The surface that the binder covered had helix on one side and strands and loops on the other, with an exposed methionine lying among many charged and polar side chains. It belonged to a lipocalin/cytosolic fatty-acid binding domain-containing protein from the snail Pomacea canaliculata.

Target sequence: MEAYTGTWELVKEESTGVEEFIEAYADMPDMEKKRLRHSSSTLTYRRDGDQWFVDSVSGDRTDTMELCLGKEYSYEFGSSEAKATATIENGKIVGTHTSKDKVIKSVSYITGDRLIMEITANGVTMVTKYKRQS

The starting design was a helical minibinder of 92 residues: SLVSRLRRRLYAIMEELFEEYTEGLDEEEDIDLRLAAYEKQMNFLNDLGRRAREYEREGLSEEEIEERLVEEFEEFAREQLEEVRRRARERQ

The predicted pose of the binder on its target:
Amino acid sequence: MEAYTGTWELVKEESTGVEEFIEAYADMPDMEKKRLRHSSSTLTYRRDGDQWFVDSVSGDRTDTMELCLGKEYSYEFGSSEAKATATIENGKIVGTHTSKDKVIKSVSYITGDRLIMEITANGVTMVTKYKRQS
Amino acid sequence: SLVSRLRRRLYAIMEELFEEYTEGLDEEEDIDLRLAAYEKQMNFLNDLGRRAREYEREGLSEEEIEERLVEEFEEFAREQLEEVRRRARERQ
């Protein structure tokens, strides 16, 4: 987990599978589709005591999740509530997000100078990549 | 629940205001304005539970809480859209 520490910014031009993912999700709220297509974001991994946290920042919106304990976090996804949990498994961060009847799975890991996030809905995976912010 | 119903209602108001403030904009301007405002307005929605509980402790009924929060959200959302639009014009 120490390798994740710090702030990572999205390298949007290296994303793949975004439109396919949106289509496979089906019924994604219009503003969430626009955010996924067009917004920049950062991820900050930090430790507080024995617990790890990730802060996801997009514009003025910050969402914070506690890692490793499976604690459920709630956030707004379009007009609905979404819930997420995250755990650490074999050096990778594994997340589950649910909203209504939809389920999204994510797996994050570091390779080279990139943090990779593989995000899957209905068997279709998009990949986003982040670089360290100096 | 009150919070779930409010969330849906406020989201609908947000969308109506987006249509109002983007009338006549080209596609890029439309997208930029909506995204800049969306993140801040969603923060308000994320805070609904806390705001509603505070009003419940003050003794307001669910109807009074809903009416108050709708008014507060609309005022907040219009201020944010005006600010985003003003900043966009200043960059031109």

All structures here were predicted, and every verdict on binding was computed from those models, not measured. Each round applied mutations to the best design so far and was judged against it. Mutations always refer to the binder.

Round 1 combined E39D and V84I. Binder E39, in helix 2, had formed a salt bridge with target R35, hydrogen-bonded to S58 and lain against R61, while V84 in helix 3 had no steady contact. The predicted effect on binding was neutral, and the starting design was retained. The shorter aspartate kept the salt bridge and traded S58 for the backbone of target D60, apparently an even exchange. I84 stayed off the interface.

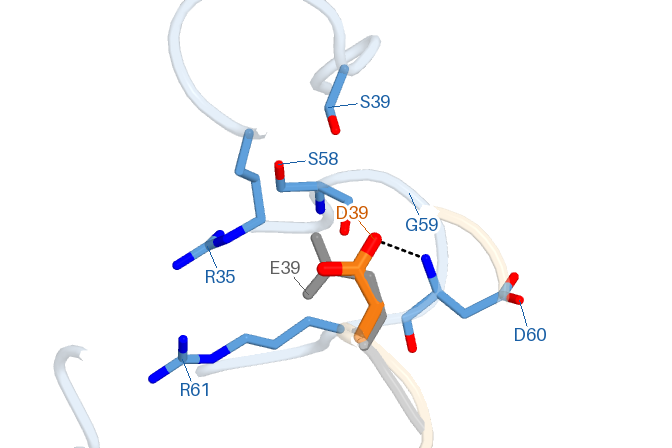
E39D near target R35, S58, D60 and R61, with the old side chain gray, the new one orange and target residues blue. The close-ups each come from a single predicted structure, whose polar contacts are dashed; a bond that most other predictions lack is treated as absent in the text.

Round 2 tested L45M, at a helix 2 leucine that had rested against target E76. Binding was predicted to be stronger, and the variant became the best design so far. The methionine only grazed E76, and binder E39 lost its packing against target S58, so the contacts did not explain the gain.

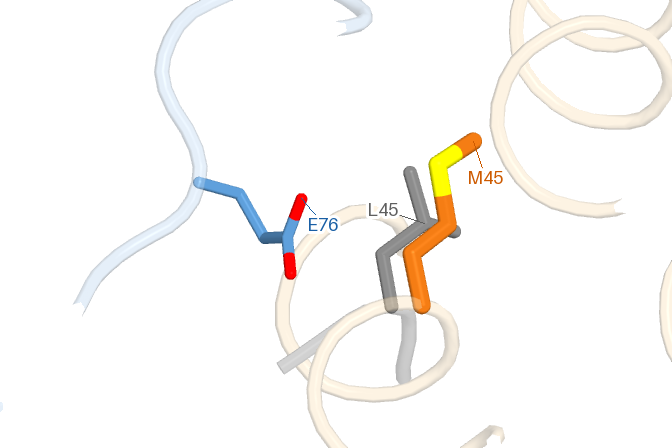
L45M beside target E76.

Round 3 brought F18M, L35E and E39Q. Binder F18 in helix 1 had touched target M31, L35 in helix 2 had lain across target K34, R35 and H38, and E39 had paired with R35. Predicted binding went far down, and no reliable placement of the binder emerged. Putting a charge where leucine had packed may have been costly, but the blame could not be divided among the mutations.

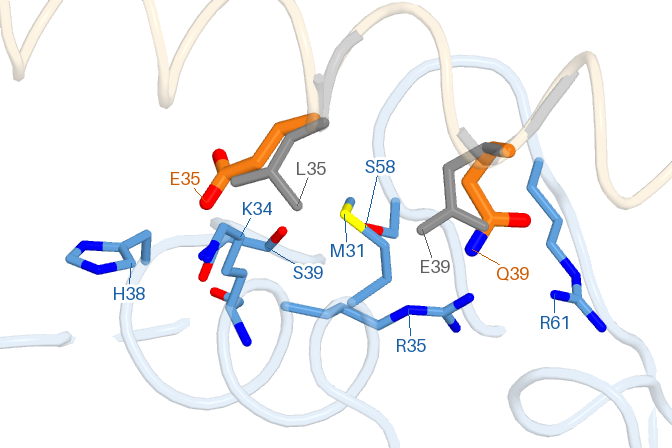
E39Q and L35E laid onto the earlier design's pose, near target K34, R35, H38 and R61.

Round 4 paired F18Y with E39L, again changing the ring against target M31 and the acid between target R35 and R61. The modelled effect on binding was favorable, and both mutations were carried forward. Y18 still met M31, while L39 lay against R35, R61 and D63. Elsewhere, binder E27 gained a salt bridge with target K34, and binder D32 a hydrogen bond to target S58. The salt bridge at position 39 thus seemed dispensable, perhaps because arginine also offers a hydrocarbon stem for packing.

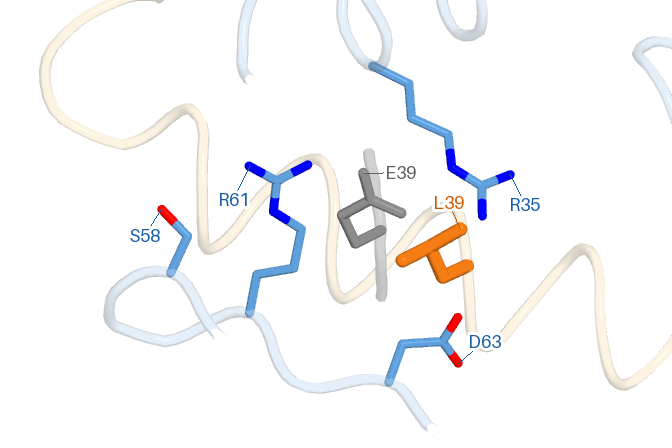
E39L among target R35, S58, R61 and D63.

Round 5 made the single mutation L35M, where the leucine had been nestled against target K34, R35 and R61. Computed binding was far weaker than that of the best design so far, and the complex could not be modelled with confidence. Methionine is also hydrophobic, so the site probably depended on the compact, branched shape of leucine.

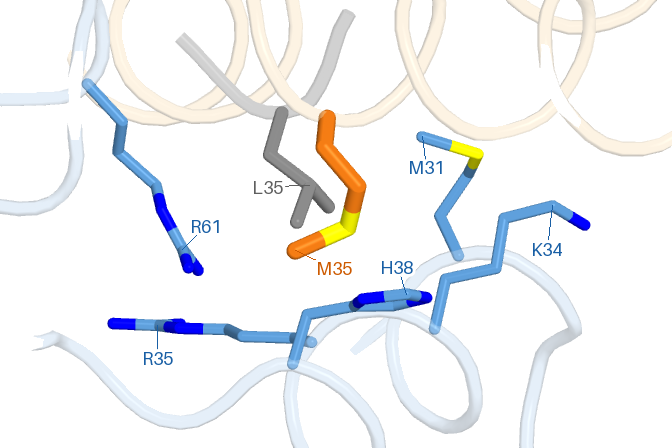
L35M laid onto the earlier design's pose, near target K34, R35, H38 and R61.

Round 6 introduced R34I and A37S in helix 2. Binder R34 had only brushed target M31, and A37 had no lasting contact. Predicted binding went up, and this became the best design so far. The new side chains touched the target no more than the old, but binder Y38 gained contact with target R35, and binder N46 with target E76. Any benefit was probably indirect, through the seating of the helix.

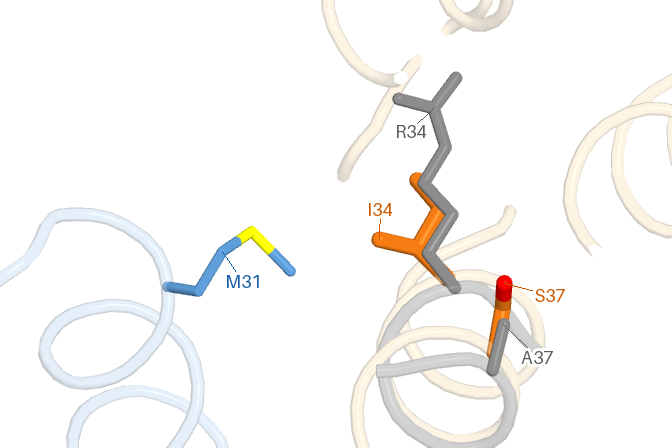
R34I and A37S, with target M31.

Round 7 combined E28L and Y38G. Binder E28, in a loop, had hydrogen-bonded to target H38. Binder Y38 had covered target M31, E32 and R35 and hydrogen-bonded to E32. The predicted effect on binding was strongly unfavorable, leaving no dependable pose. Glycine removes the whole ring and tends to destabilize helices, a plausible cause, although leucine also could not supply the loop's hydrogen bond.

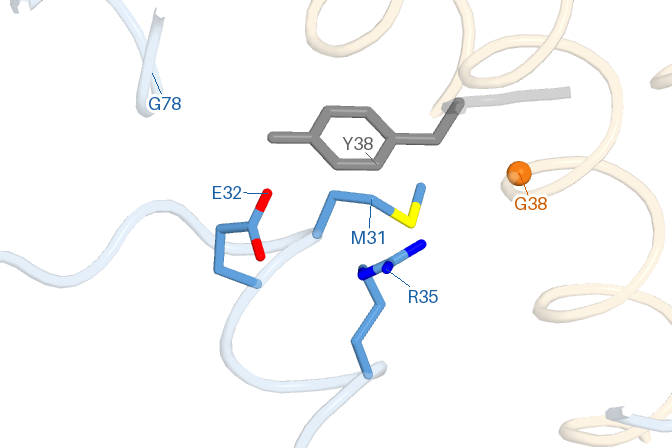
Y38G beside target M31, E32 and R35.

Round 8 changed consecutive residues of helix 2 with I31L, D32E and L33Y. Binder I31 had touched target K34 and H38, D32 had engaged S58 and formed a salt bridge with R61, and L33 had leaned on D60. Binding was expected to be much weaker. L31 kept its partners, but the binder's new E32 held only the hydrogen bond to S58, and Y33 scarcely reached D60. Binder E28 also lost target H38. The larger side chains may have fitted this edge poorly.

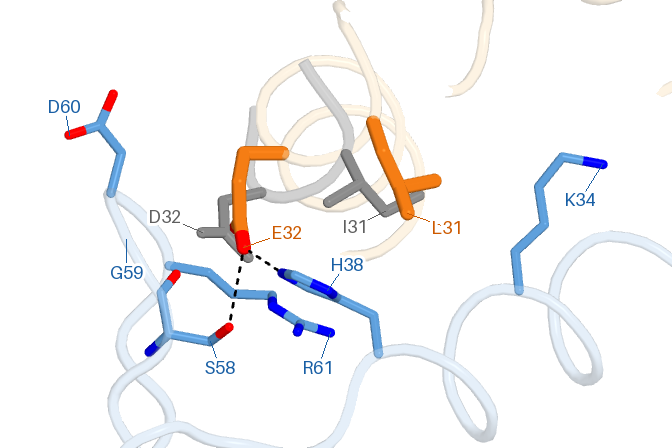
D32E and I31L near target K34, H38, S58 and R61.

Round 9 tried L33K and L35W, replacing the leucines that had met target D60 and the target's K34, R35 and R61, respectively. Modelled binding fell sharply, and the binder found no convincing position. Lysine might have complemented D60, but tryptophan was probably a poor fit at a site that had not tolerated even methionine.

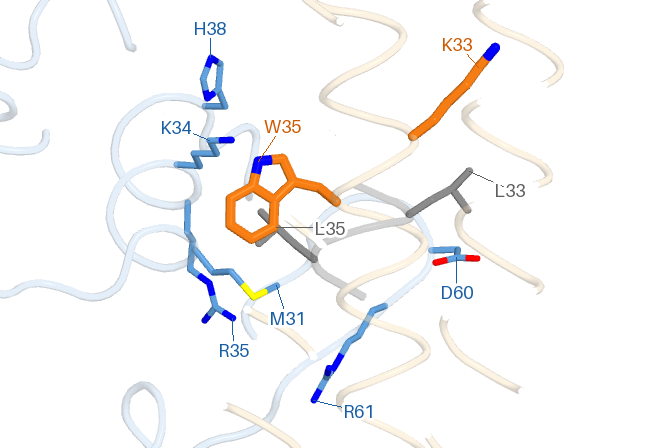
L35W and L33K near target K34, R35, D60 and R61.

Round 10 applied R7I and Y11T to helix 1. Binder R7 had formed a salt bridge with target E76 and touched S79 and S80, while Y11 had lain over G78 and S79. The computed effect on binding was highly unfavorable. The pose shifted, with I7 just skimming G78 and T11 out of steady contact. Short, branched side chains probably could not span the gap to this target loop.

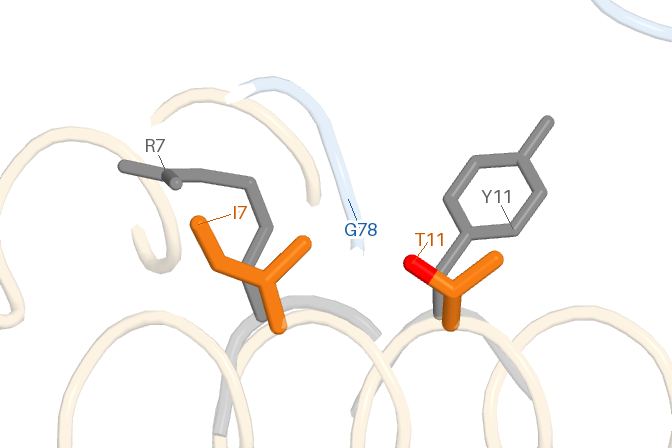
R7I and Y11T near target G78, with the old binder laid onto the new pose.

Round 11 paired E28T with M42R. Binder E28 had bonded to target H38, and M42 in helix 2 had rested on target E76 and G78. Predicted binding was weaker than that of the best design so far. T28 made no steady contact. R42 gained a salt bridge with target E32 but sat close to the positive target R35, which binder Y38 and L39 no longer touched. Repulsion and lost contacts may have outweighed the new ion pair.

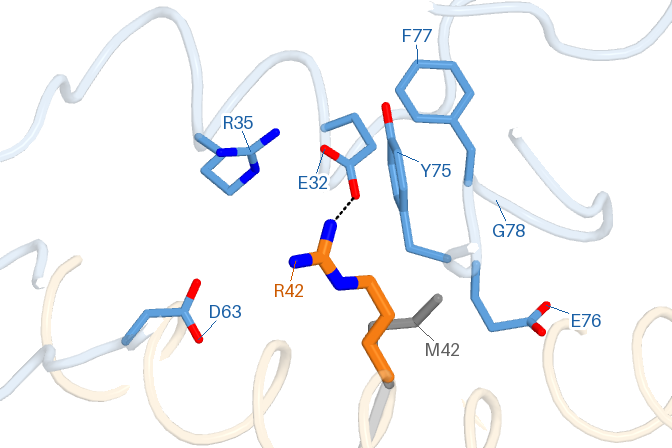
M42R among target E32, R35, E76 and G78.

Round 12 comprised M14W, E28Q and R87L. Binder M14 in helix 1 had grazed target M31, E28 had bonded to target H38, and R87 in helix 3 had formed a salt bridge with target D60. Expected binding dropped steeply. The binder adopted a different pose, with Q28 against target K12 and neither W14 nor L87 in steady contact. Losing polar anchors at separate places may have let it move.

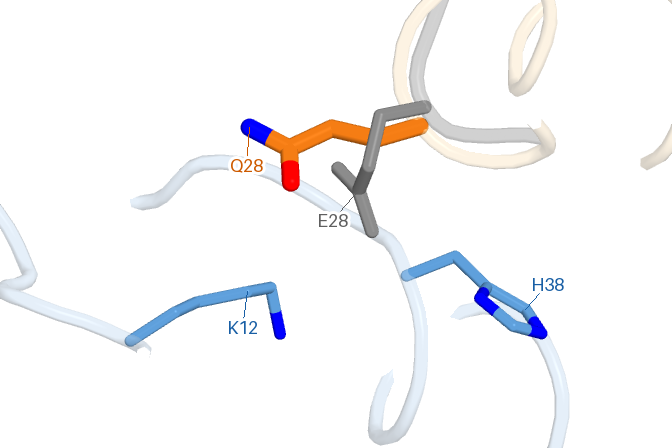
E28Q with target K12 and H38, the old binder laid onto the new pose.

Round 13 combined Y11N, L33N and M45Y. Binder Y11 had covered target G78 and S79, L33 had met D60, and M45 had been at the fringe of E76. The predicted effect on binding was very unfavorable. N11 kept only S79, and N33 hardly met D60. Although Y45 reached E76 and S79, binder R7 lost its packing there, suggesting that the new ring had intruded on the arginine's place.

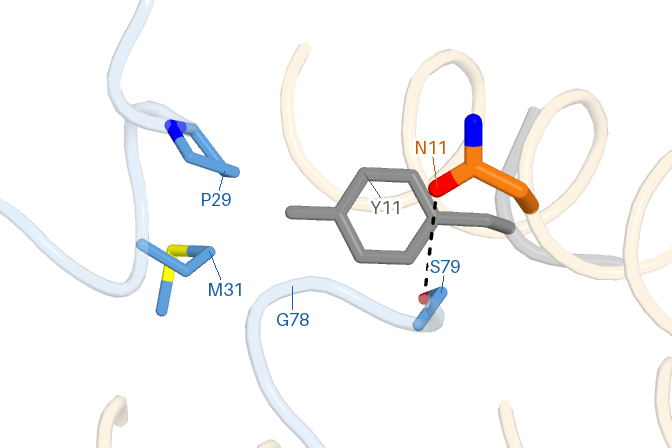
Y11N near target P29, G78 and S79.

Round 14 tested Y11L and L35Y, at the binder's tyrosine over target G78 and S79 and its leucine against target K34, R35 and R61. Modelled binding was far weaker. In a shifted pose, Y35 hydrogen-bonded to target E32 and R35, but L11 had no steady partner and binder R7 lost E76. A well-connected new residue apparently could not make up for loosening helix 1.

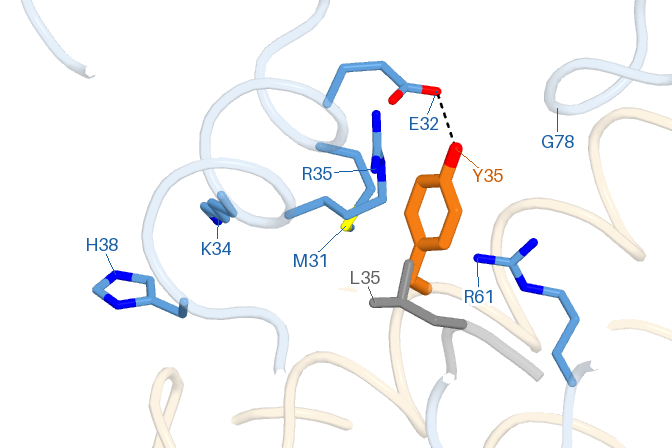
L35Y among target M31, E32, K34, R35 and R61.

Round 15 brought L2R, L39E and Q41L. Binder L39 had touched target R35, R61 and D63, while L2 and Q41 had no regular partners. Predicted binding rose, and all three mutations were kept. The pose shifted, and the restored E39 hydrogen-bonded to target S58 and lay against R61. Binder R8 took over the salt bridge with target E76 from R7, and binder S4 added a hydrogen bond to it. R2 and L41 stayed off the target, so the gain may have come from the overall reseating.

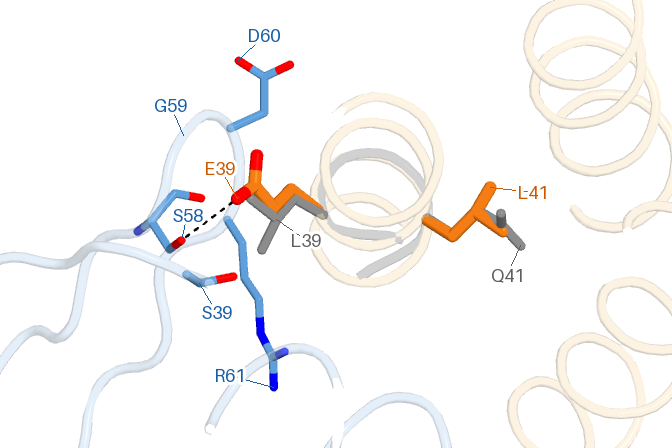
L39E and Q41L near target S58, D60 and R61, with the old binder laid onto the new pose.

Round 16 made E39R alone, reversing the charge of the residue that had met target S58 and R61. The computed effect on binding was unfavorable. R39 formed a salt bridge with target D63, but the pose moved, and binder S4 and R8 lost their bonds to target E76. A site near target arginines that had accepted acids and leucine probably suited a long, positive side chain less well.

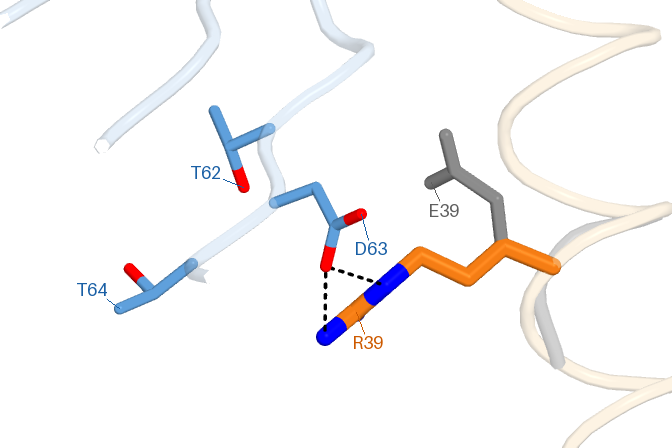
E39R near target T62, D63 and T64, with the old binder laid onto the new pose.

Round 17 paired Y18E with N43H. Binder Y18 had rested on target M31, and N43 in helix 2 on target D60. Binding was predicted to be much weaker than that of the best design so far. E18 barely reached M31, H43 had no steady contact, and the shifted pose again cost S4 and R8 their hold on target E76. A carboxylate was probably a poor substitute for an aromatic ring beside methionine.

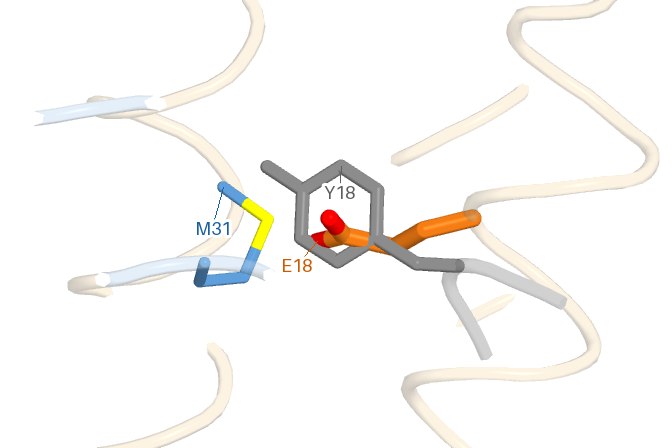
Y18E beside target M31.

Round 18 combined E15L, I34M and Y38G. Binder E15 had brushed target P29, I34 had touched target M31, and Y38 had lain against M31 and hydrogen-bonded to target E32. Modelled binding went far down. L15 settled against P29, but M34 lost contact and G38 only grazed M31. Binder Y11 picked up a hydrogen bond to E32, evidently too little to compensate. As in round 7, the missing ring was a likely cause, though it was never tested alone.

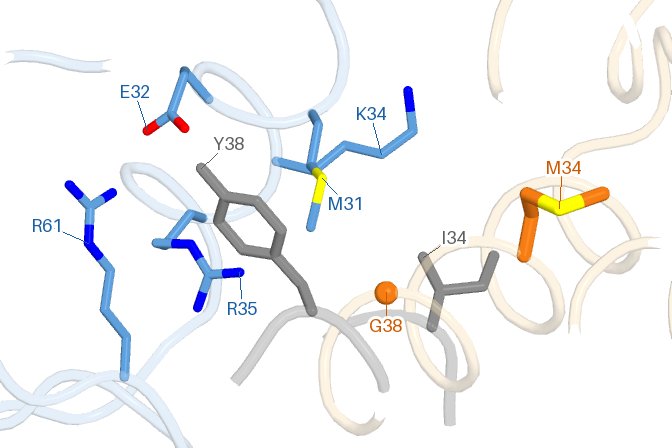
Y38G and I34M near target M31, E32 and R35.

Round 19 tried R9K and M45L, at positions that had no steady target contact in the best design so far. The predicted effect on binding was favorable, and both were carried forward. Neither new residue engaged the target, and binder N43 lost contact with target D60, so the interface offered no explanation. Since L45M had helped in round 2, position 45 showed no consistent preference between the two residues.

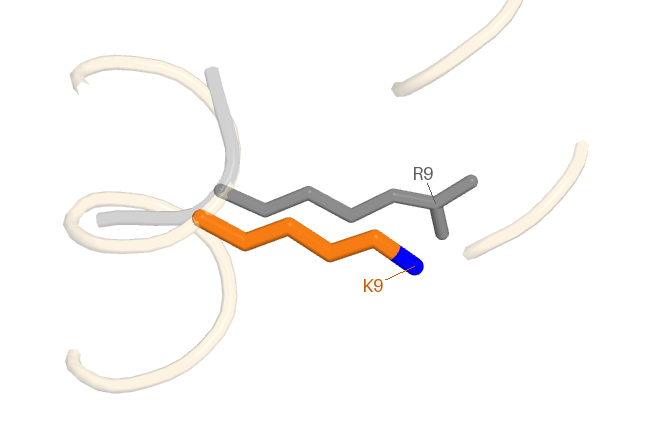
R9K, with no target residue close enough to be drawn.

The round 19 design was the best overall, with a confidently modelled interface and far better predicted binding than the start. It differed from the start by L2R, R9K, F18Y, R34I, A37S and Q41L.

Final sequence: SRVSRLRRKLYAIMEELYEEYTEGLDEEEDIDLILASYEKLMNFLNDLGRRAREYEREGLSEEEIEERLVEEFEEFAREQLEEVRRRARERQ

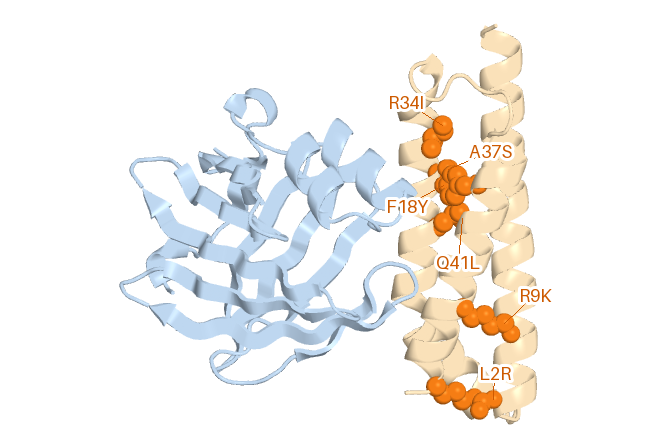
The whole final complex, with the target pale blue, the binder pale orange and side chains that differ from the start as orange spheres.

For this target, the predictions favored a binder that held both the helical patch and the loop beyond target E76. On the helical side, they favored leucine at binder position 35 against target K34, R35 and H38, and tyrosine at 38 to cover target M31 and bond to target E32. An aromatic at 18 and isoleucine at 34 also met M31, while binder I31 and E27 engaged target K34. On the other side, they favored tyrosine at 11 over target G78 and S79, with binder R7, R8 and S4 gathered around target E76. Between these patches, position 39 accepted an acid or leucine near target R61.

The clearest things to avoid, each tested alone, were methionine at 35 and arginine at 39. Combined mutations also argued against other replacements for L35, smaller residues for Y11 or Y38, an acid at 18 and arginine at 42 near target R35. The predictions favored preserving the existing anchors, since a new hydrogen bond or salt bridge repeatedly failed to pay for contacts lost elsewhere.